Tuning an antibody against an ApaG domain

A lysine sits on one strand of an ApaG domain-containing protein from Flavobacteriales, offering a binder both a long, greasy stem and a charged tip. That protein was the target here, and the starting antibody Fv rested light-chain tyrosines against the lysine. All the structures and binding effects described here were computed, and none was measured.

Target sequence: MCRTMLKKNTHIDNIKGIRISVKSKFKKPFLKKNKPLYLFSSSIVVYNFSNSNIQILSNYKCILEPFFKKNSILKFSSKPLLKPGKRVKIYLDHFLKSKAAIVNSYFSMISLNNSKKFKAYIPPIKLTHPEILN

Starting antibody: VH: QVQLVQSGAEVKKPGASVKVSCKASGYISPNPSLHWVRQAPGQGLEWMGETSHNLNLITYNEKFKGKATMTRDTSTSTAYMELSSLRSEDTAVYYCTIYLYGLDDEFYWGQGTLVTVSS VL: DIVMTQTPLSLSVTPGQPASISCRSSQSLLYPDGYSYLEWYLQKPGQSPKLLIYKASERFSGVPDRFSGSGSGTGFTLKISRVEAEDVGVYYCFQSYDSPPTFGGGTKLEIK

Predicted starting complex, target first:
Amino acid sequence: MCRTMLKKNTHIDNIKGIRISVKSKFKKPFLKKNKPLYLFSSSIVVYNFSNSNIQILSNYKCILEPFFKKNSILKFSSKPLLKPGKRVKIYLDHFLKSKAAIVNSYFSMISLNNSKKFKAYIPPIKLTHPEILN
Amino acid sequence: QVQLVQSGAEVKKPGASVKVSCKASGYISPNPSLHWVRQAPGQGLEWMGETSHNLNLITYNEKFKGKATMTRDTSTSTAYMELSSLRSEDTAVYYCTIYLYGLDDEFYWGQGTLVTVSS
Amino acid sequence: DIVMTQTPLSLSVTPGQPASISCRSSQSLLYPDGYSYLEWYLQKPGQSPKLLIYKASERFSGVPDRFSGSGSGTGFTLKISRVEAEDVGVYYCFQSYDSPPTFGGGTKLEIK
Repeated sequence: MCRTMLKKNTHIDNIKGIRISVKSKFKKPFLKKNKPLYLFSSSIVVYNFSNSNIQILSNYKCILEPFFKKNSILKFSSKPLLKPGKRVKIYLDHFLKSKAAIVNSYFSMISLNNSKKFKAYIPPIKLTHPEILN
Repeated sequence: QVQLVQSGAEVKKPGASVKVSCKASGYISPNPSLHWVRQAPGQGLEWMGETSHNLNLITYNEKFKGKATMTRDTSTSTAYMELSSLRSEDTAVYYCTIYLYGLDDEFYWGQGTLVTVSS
Repeated sequence: DIVMTQTPLSLSVTPGQPASISCRSSQSLLYPDGYSYLEWYLQKPGQSPKLLIYKASERFSGVPDRFSGSGSGTGFTLKISRVEAEDVGVYYCFQSYDSPPTFGGGTKLEIK
């Protein structure tokens, strides 16, 4: 289910000091069964400015295209550990049927200090094919 | 059509090493996340490790740390698993597989590579 | 590690009759998204495993509708409504919920 991320971020901000930045890039077009698809990649950096050991459990994302919507979950079975003061870079691929989309997403995380699970929202990602940009 | 094609069967002596390859053909992302699974003769399936594209990380099942080394060559879309210090207990079929919950929920298996370790 | 326990170890089934295979996990596989991350595979003799069911109940593309999966949390069932000769092989459940992901011990299905 796709929802506005701003409301969720303010409501779920119980673990202060998790900061997320994102850069996105069009990679290439390709054909799948004679239909065009467009590959985008997001490089996401998660900074842990808190005092807690954090594990990153999954990425939930919703891709909103003009005529298509899809939800997905990418689980990280290795549950990478992010110690206080450290950062990690995570790569997400987005396969679009159209040349533009908005991606709303978050990481599900756990604080090992108190075993509390929480959501860390990623800034909304706007994906636009270079042909559309001026 | 996506296909994972593995290298051929190998017979090795104890103490040797072997390198199994897994090449993606058809359309796959340049850096697929890929898993290795083994199956000893007459036995079940056992997960060995993962090369994670998304984390740029290799995660080993603790049982196989020091035994298995997983690498990839992105220019040829080929993943490798090297087994060192082979023992008879390492005789098995080794599979590469992709299982990805995502936009298209993708699942592929290689045909398997039999590695036989005998004196 | 999550232990996956399959029952029975083997089945012998008359063609056209139903079959049922159980899988139990030592921990819940239920994720916050409402899905249980449990897969069913069939390995025919001499072949690699092939996916039948994922997320406990989702039939993979091209899999006949006589195959169905059910269950949530720790208990799961694969059903075949009418067994055919091509269904012979070993069935494995697999959890992709946590690392290391783990397989059940397998259930061999044979035709009487």

Residues are numbered sequentially along each chain, with no antibody numbering scheme. The lysine was target Lys75, and the light chain also reached the nearby loop at Ser77 and Lys79. The heavy chain covered hydrophobic target residues, including Leu74, Phe76, Ile90 and Phe95. Each mutant was made from the running best, which began as the starting antibody.

The first mutant, light-chain Y37R, was expected to be a far weaker binder. Tyr37 had lain against target Lys75, and with arginine the complex could not be modelled reliably. Repulsion between the two positive side chains is a plausible cause. The swap was dropped.

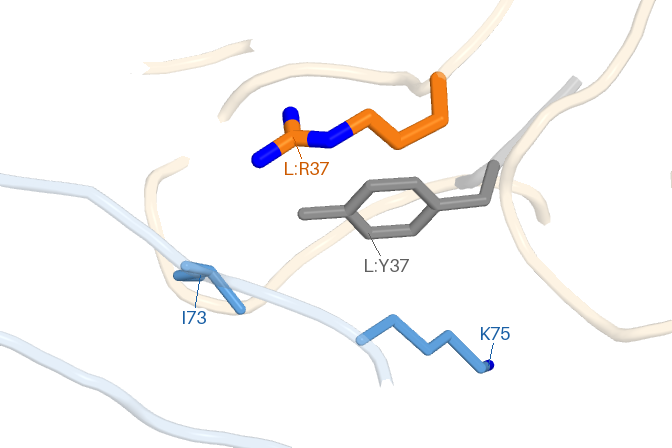
Light-chain Y37R is shown near target Ile73 and Lys75, with the old side chain in gray, the new one in orange and target residues in blue. Only one of the repeated predictions is pictured each time, with dashes for its possible hydrogen bonds; the discussion ignores those that don't recur across predictions.

Light-chain Y31H and S99I, made together, were expected to give a far weaker binder too. Tyr31 had leaned on target Lys75 and hydrogen-bonded to the backbone of target Leu57, while Ser99 had paired backbone to backbone with target Ser77. No trustworthy structure emerged, so the loss could not be assigned to either swap. Both were discarded.

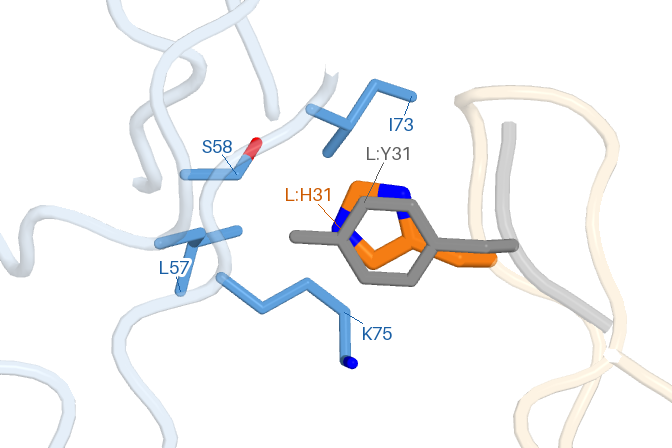
Light-chain Y31H is laid onto the earlier design's pose, beside target Leu57, Ser58, Ile73 and Lys75.

Next came light-chain Y35E, F60Y and D98N, a mutant expected to be a stronger binder. Asp98 had formed a salt bridge with target Lys79, which Asn98 replaced with a hydrogen bond. Positions 35 and 60 made no consistent contact before or after, but light-chain Ser96 gained a hydrogen bond to target Lys75. These contacts did not reveal which swap helped, and all three entered the running best.

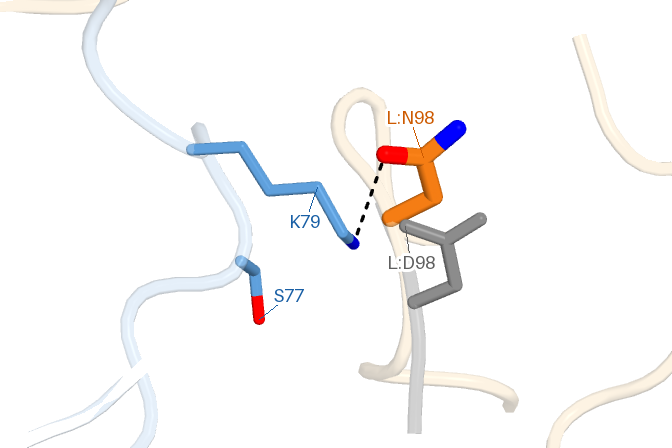
Light-chain D98N is shown with target Ser77 and Lys79.

With light-chain N98Y, the antibody was expected to be a much weaker binder. Asn98 had hydrogen-bonded to target Lys79, whereas the tyrosine mutant could not be placed on the target with any certainty. A broad, rigid ring may fit poorly beside this target loop. Asparagine stayed.

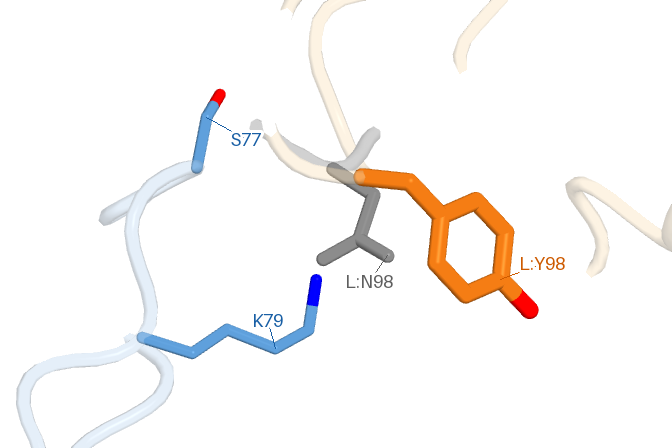
Light-chain N98Y is overlaid on the earlier design's pose, near target Ser77 and Lys79.

Light-chain Y37N was expected to make a stronger binder and became the running best. Where tyrosine had rested against target Lys75, asparagine hydrogen-bonded to it, and light-chain Glu35 now formed a salt bridge with the same lysine. Hydrogen bonds were lost from light-chain Tyr31 to target Leu57, and from light-chain Ser96 to target Lys75 and Ser77. Removing the ring probably let polar partners gather around the lysine's tip, outweighing those losses.

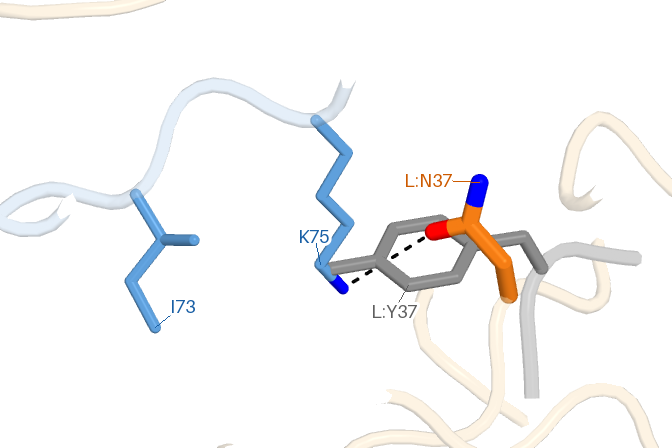
Light-chain Y37N appears beside target Ile73 and Lys75.

A mutant pairing heavy-chain G102E with light-chain P101L was expected to be a stronger binder again. Gly102 had only grazed target Lys70 and Ser72. Glu102 lay against target Phe95, although its charge sat unfavorably close to target Asp93. Light-chain position 101 merely brushed target Ser77 with either side chain. Elsewhere in the light chain, Asp33 gained a salt bridge to target Lys75, Asn98 settled against target Lys79, and Ser99 added a hydrogen bond to target Ser77. The gain may reflect a snugger fit overall, with neither swap tested alone. Both were carried forward.

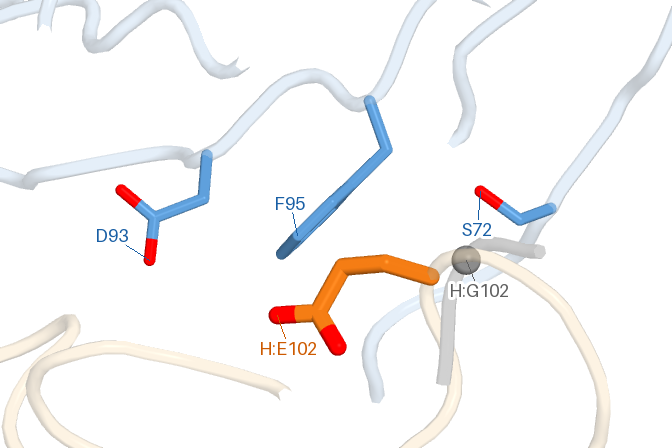
Heavy-chain G102E is shown with target Ser72, Asp93 and Phe95.

Heavy-chain Y27M with light-chain S96D was expected to bind about as well as the running best. Tyr27 had touched target Lys28 and Phe30 at the start but by now had no lasting contact, and methionine only skimmed Phe30. Position 96 stayed at the fringe of target Ser77. Neither swap was kept.

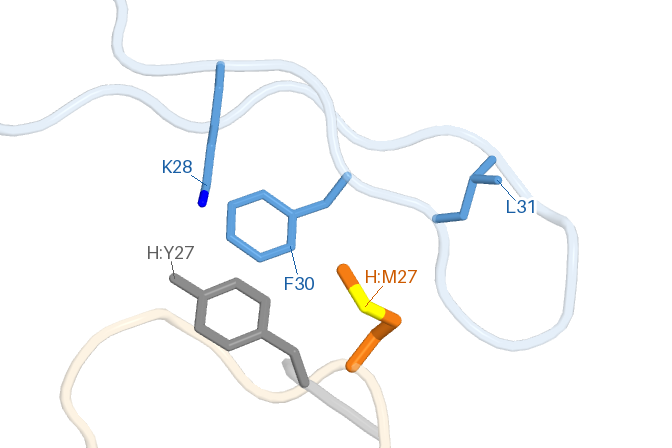
Heavy-chain Y27M appears near target Lys28, Phe30 and Leu31.

The heavy-chain N54M mutant was expected to be a weaker binder and was set aside. Asn54 had rested on target Leu74 and hydrogen-bonded to the backbone of target Tyr91 through both its own backbone and its side chain. Methionine kept the backbone pairing and spread across target Leu74, Phe76, Ile90 and Leu92, but lost the side-chain bond. Heavy-chain Tyr101 also came away from target Ser72. Extra hydrophobic contact, even with a new backbone hydrogen bond between heavy-chain Glu102 and target Lys70, apparently could not replace a well-placed amide.

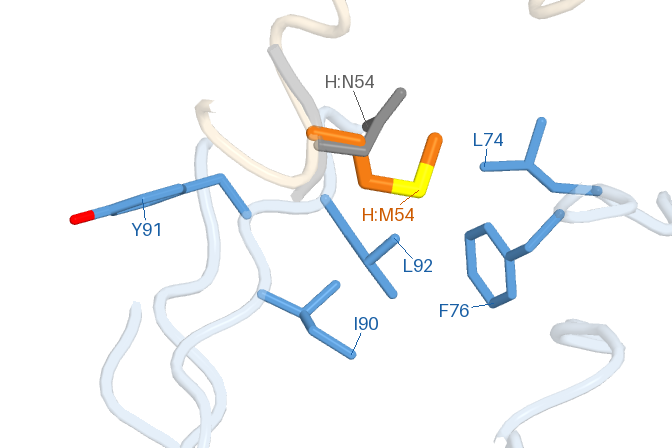
Heavy-chain N54M is shown among target Leu74, Phe76, Ile90, Tyr91 and Leu92.

Heavy-chain L57N and L103F together left expected binding about the same. Position 57 lost a marginal contact with target Ser78. Phe103 covered target Leu37 and Phe95 as leucine had and reached target Lys32, but lacked the backbone hydrogen bond to target Lys70. Heavy-chain Asp104 gained a salt bridge to that Lys70 and heavy-chain Asn56 met target Tyr91, while heavy-chain Pro30 left target Leu39. Gains and losses seemed to cancel, and the running best stood.

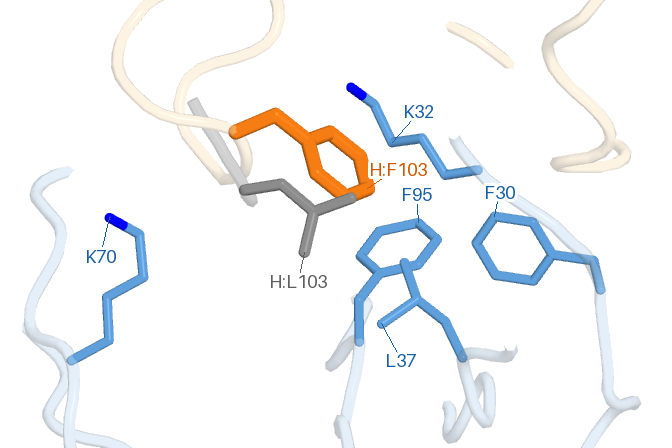
Heavy-chain L103F is shown with target Phe30, Lys32, Leu37, Lys70 and Phe95.

Heavy-chain Y27L was expected to be neither a stronger nor a weaker binder and was not adopted. Neither side chain held on to the target. Farther off, heavy-chain Glu102 gained a backbone hydrogen bond to target Lys70, and light-chain Asp33 lost its salt bridge with target Lys75.

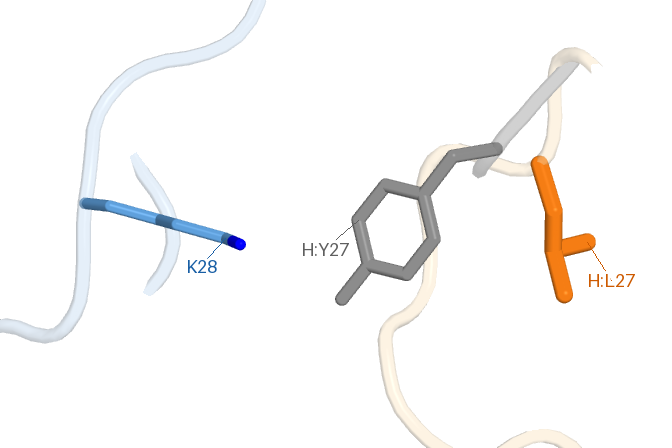
Heavy-chain Y27L appears beside target Lys28.

Combining light-chain D33H and S99A gave what was expected to be a comparable binder. Histidine stayed against target Ile73 and traded the salt bridge with target Lys75 for simple packing. Alanine lost serine's side-chain hydrogen bond to target Ser77 but preserved the backbone pairing, and heavy-chain Glu50 picked up a bond to Ser77, perhaps compensating. The running best was unchanged.

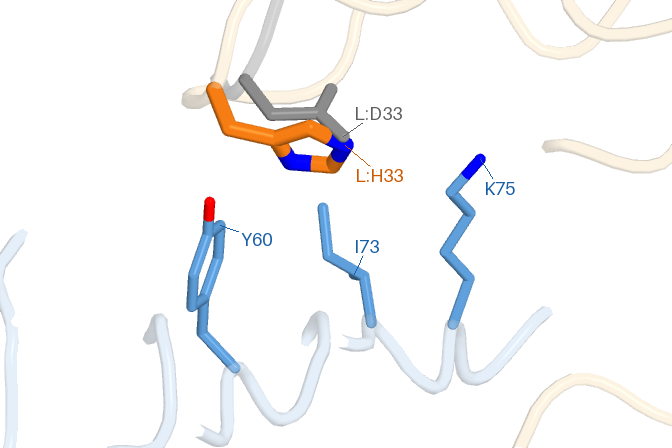
Light-chain D33H is shown with target Tyr60, Ile73 and Lys75.

For light-chain N37E, expected binding was level with the running best. Glutamate replaced asparagine's hydrogen bond to target Lys75 with packing and a salt bridge, and light-chain Tyr31 regained its bond to the backbone of target Leu57. With light-chain Asp33 and Glu35 already beside the lysine, another acid may have had little to add. Asn37 remained.

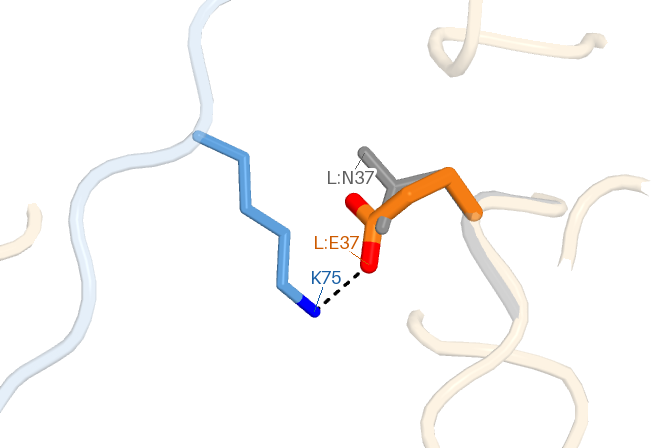
Light-chain N37E appears next to target Lys75.

The light-chain N98R mutant was expected to be a similar binder and was not kept. Arginine lost the hydrogen bond to target Lys79 but still lay against it, despite their like charges. This suggests that tyrosine's trouble here was shape or rigidity, since a long, flexible side chain was tolerated.

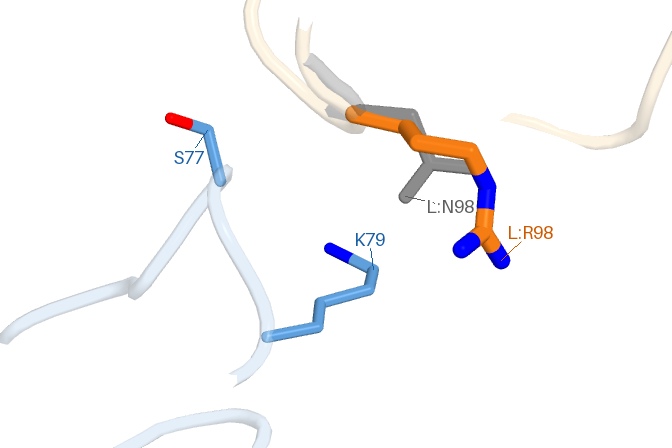
Light-chain N98R is shown near target Ser77 and Lys79.

Heavy-chain H53Q made no appreciable difference to expected binding. Histidine had only brushed target Tyr91 and Asp93, and glutamine brushed Tyr91 alone. Heavy-chain Glu50 gained a hydrogen bond to target Ser77 as heavy-chain Pro30 lost touch with target Leu39. The running best kept its histidine.

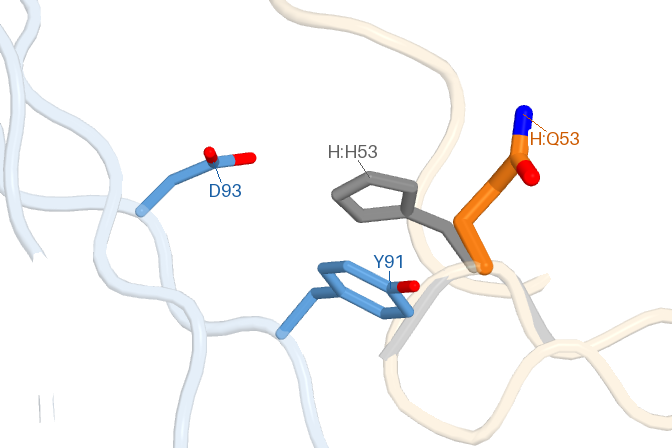
Heavy-chain H53Q appears with target Tyr91 and Asp93.

With light-chain D33Q and Y97F, the antibody was expected to be about as strong a binder as before. Glutamine kept the contact with target Ile73 but gave up the salt bridge to target Lys75. Phe97 matched tyrosine's packing and backbone hydrogen bond to target Lys79, neither of which needs a hydroxyl. Heavy-chain Glu102 exchanged its closeness to target Asp93 for a salt bridge with target Lys61. Neither swap was carried forward.

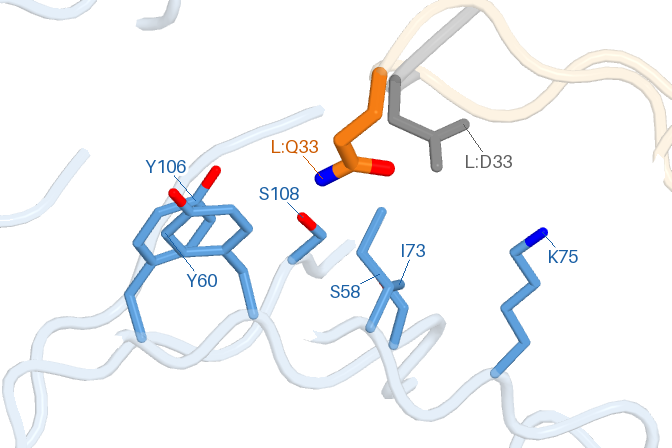
Light-chain D33Q is shown with target Ser58, Tyr60, Ile73, Lys75, Tyr106 and Ser108.

Light-chain Y31R was expected to yield a far weaker binder and was rejected. Tyr31 had lain across target Leu57, Ser58 and Lys75 while hydrogen-bonding to target Lys79. Arginine made only glancing contact with target Ile73. Light-chain Asp33 lost its salt bridge, and heavy-chain contacts with target Leu39 and Lys70 slipped. New contacts from light-chain Tyr97 to target Lys75 and heavy-chain Asp104 to target Lys70 did not make up the difference. The likely causes were the missing ring and a positive charge placed among lysines.

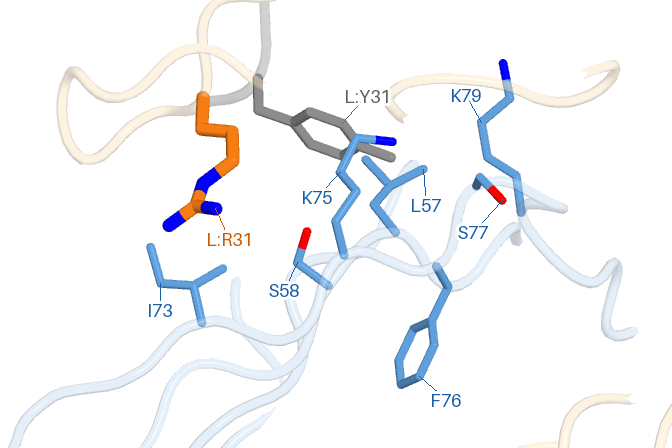
Light-chain Y31R is shown among target Leu57, Ser58, Ile73, Lys75, Phe76, Ser77 and Lys79.

The overall best therefore carried heavy-chain G102E and light-chain Y35E, Y37N, F60Y, D98N and P101L. It was expected to be a far stronger binder than the starting antibody, and its interface was modelled with confidence.

Final antibody: VH: QVQLVQSGAEVKKPGASVKVSCKASGYISPNPSLHWVRQAPGQGLEWMGETSHNLNLITYNEKFKGKATMTRDTSTSTAYMELSSLRSEDTAVYYCTIYLYELDDEFYWGQGTLVTVSS VL: DIVMTQTPLSLSVTPGQPASISCRSSQSLLYPDGESNLEWYLQKPGQSPKLLIYKASERYSGVPDRFSGSGSGTGFTLKISRVEAEDVGVYYCFQSYNSPLTFGGGTKLEIK

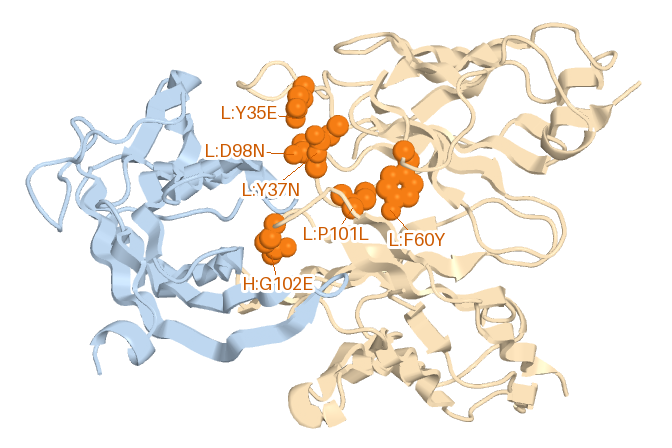
The whole final complex is shown with the target in pale blue, the antibody in pale orange and the side chains that differ from the start as orange spheres.

Against this target, the predictions favored polar and acidic partners around Lys75: asparagine or glutamate at light-chain position 37, with light-chain Glu35 alongside and the ring of light-chain Tyr31 against the lysine. The salt bridge from light-chain Asp33 appeared replaceable. At the target's Ser77 and Lys79 loop, the better models kept backbone hydrogen bonds from light-chain positions 97 and 99, with a small residue at 99 and asparagine or arginine at 98.

On the heavy chain, the predictions favored the Asn54 amide against the backbone of target Tyr91. The best design also set heavy-chain Leu55, Tyr101 and Leu103 on hydrophobic surface and Glu102 against target Phe95, while swaps at the peripheral heavy-chain positions 27, 53 and 57 brought no expected gain. The choices to avoid were arginine at light-chain 31 or 37, tyrosine at light-chain 98, methionine at heavy-chain 54, and the pairing of light-chain Y31H with S99I.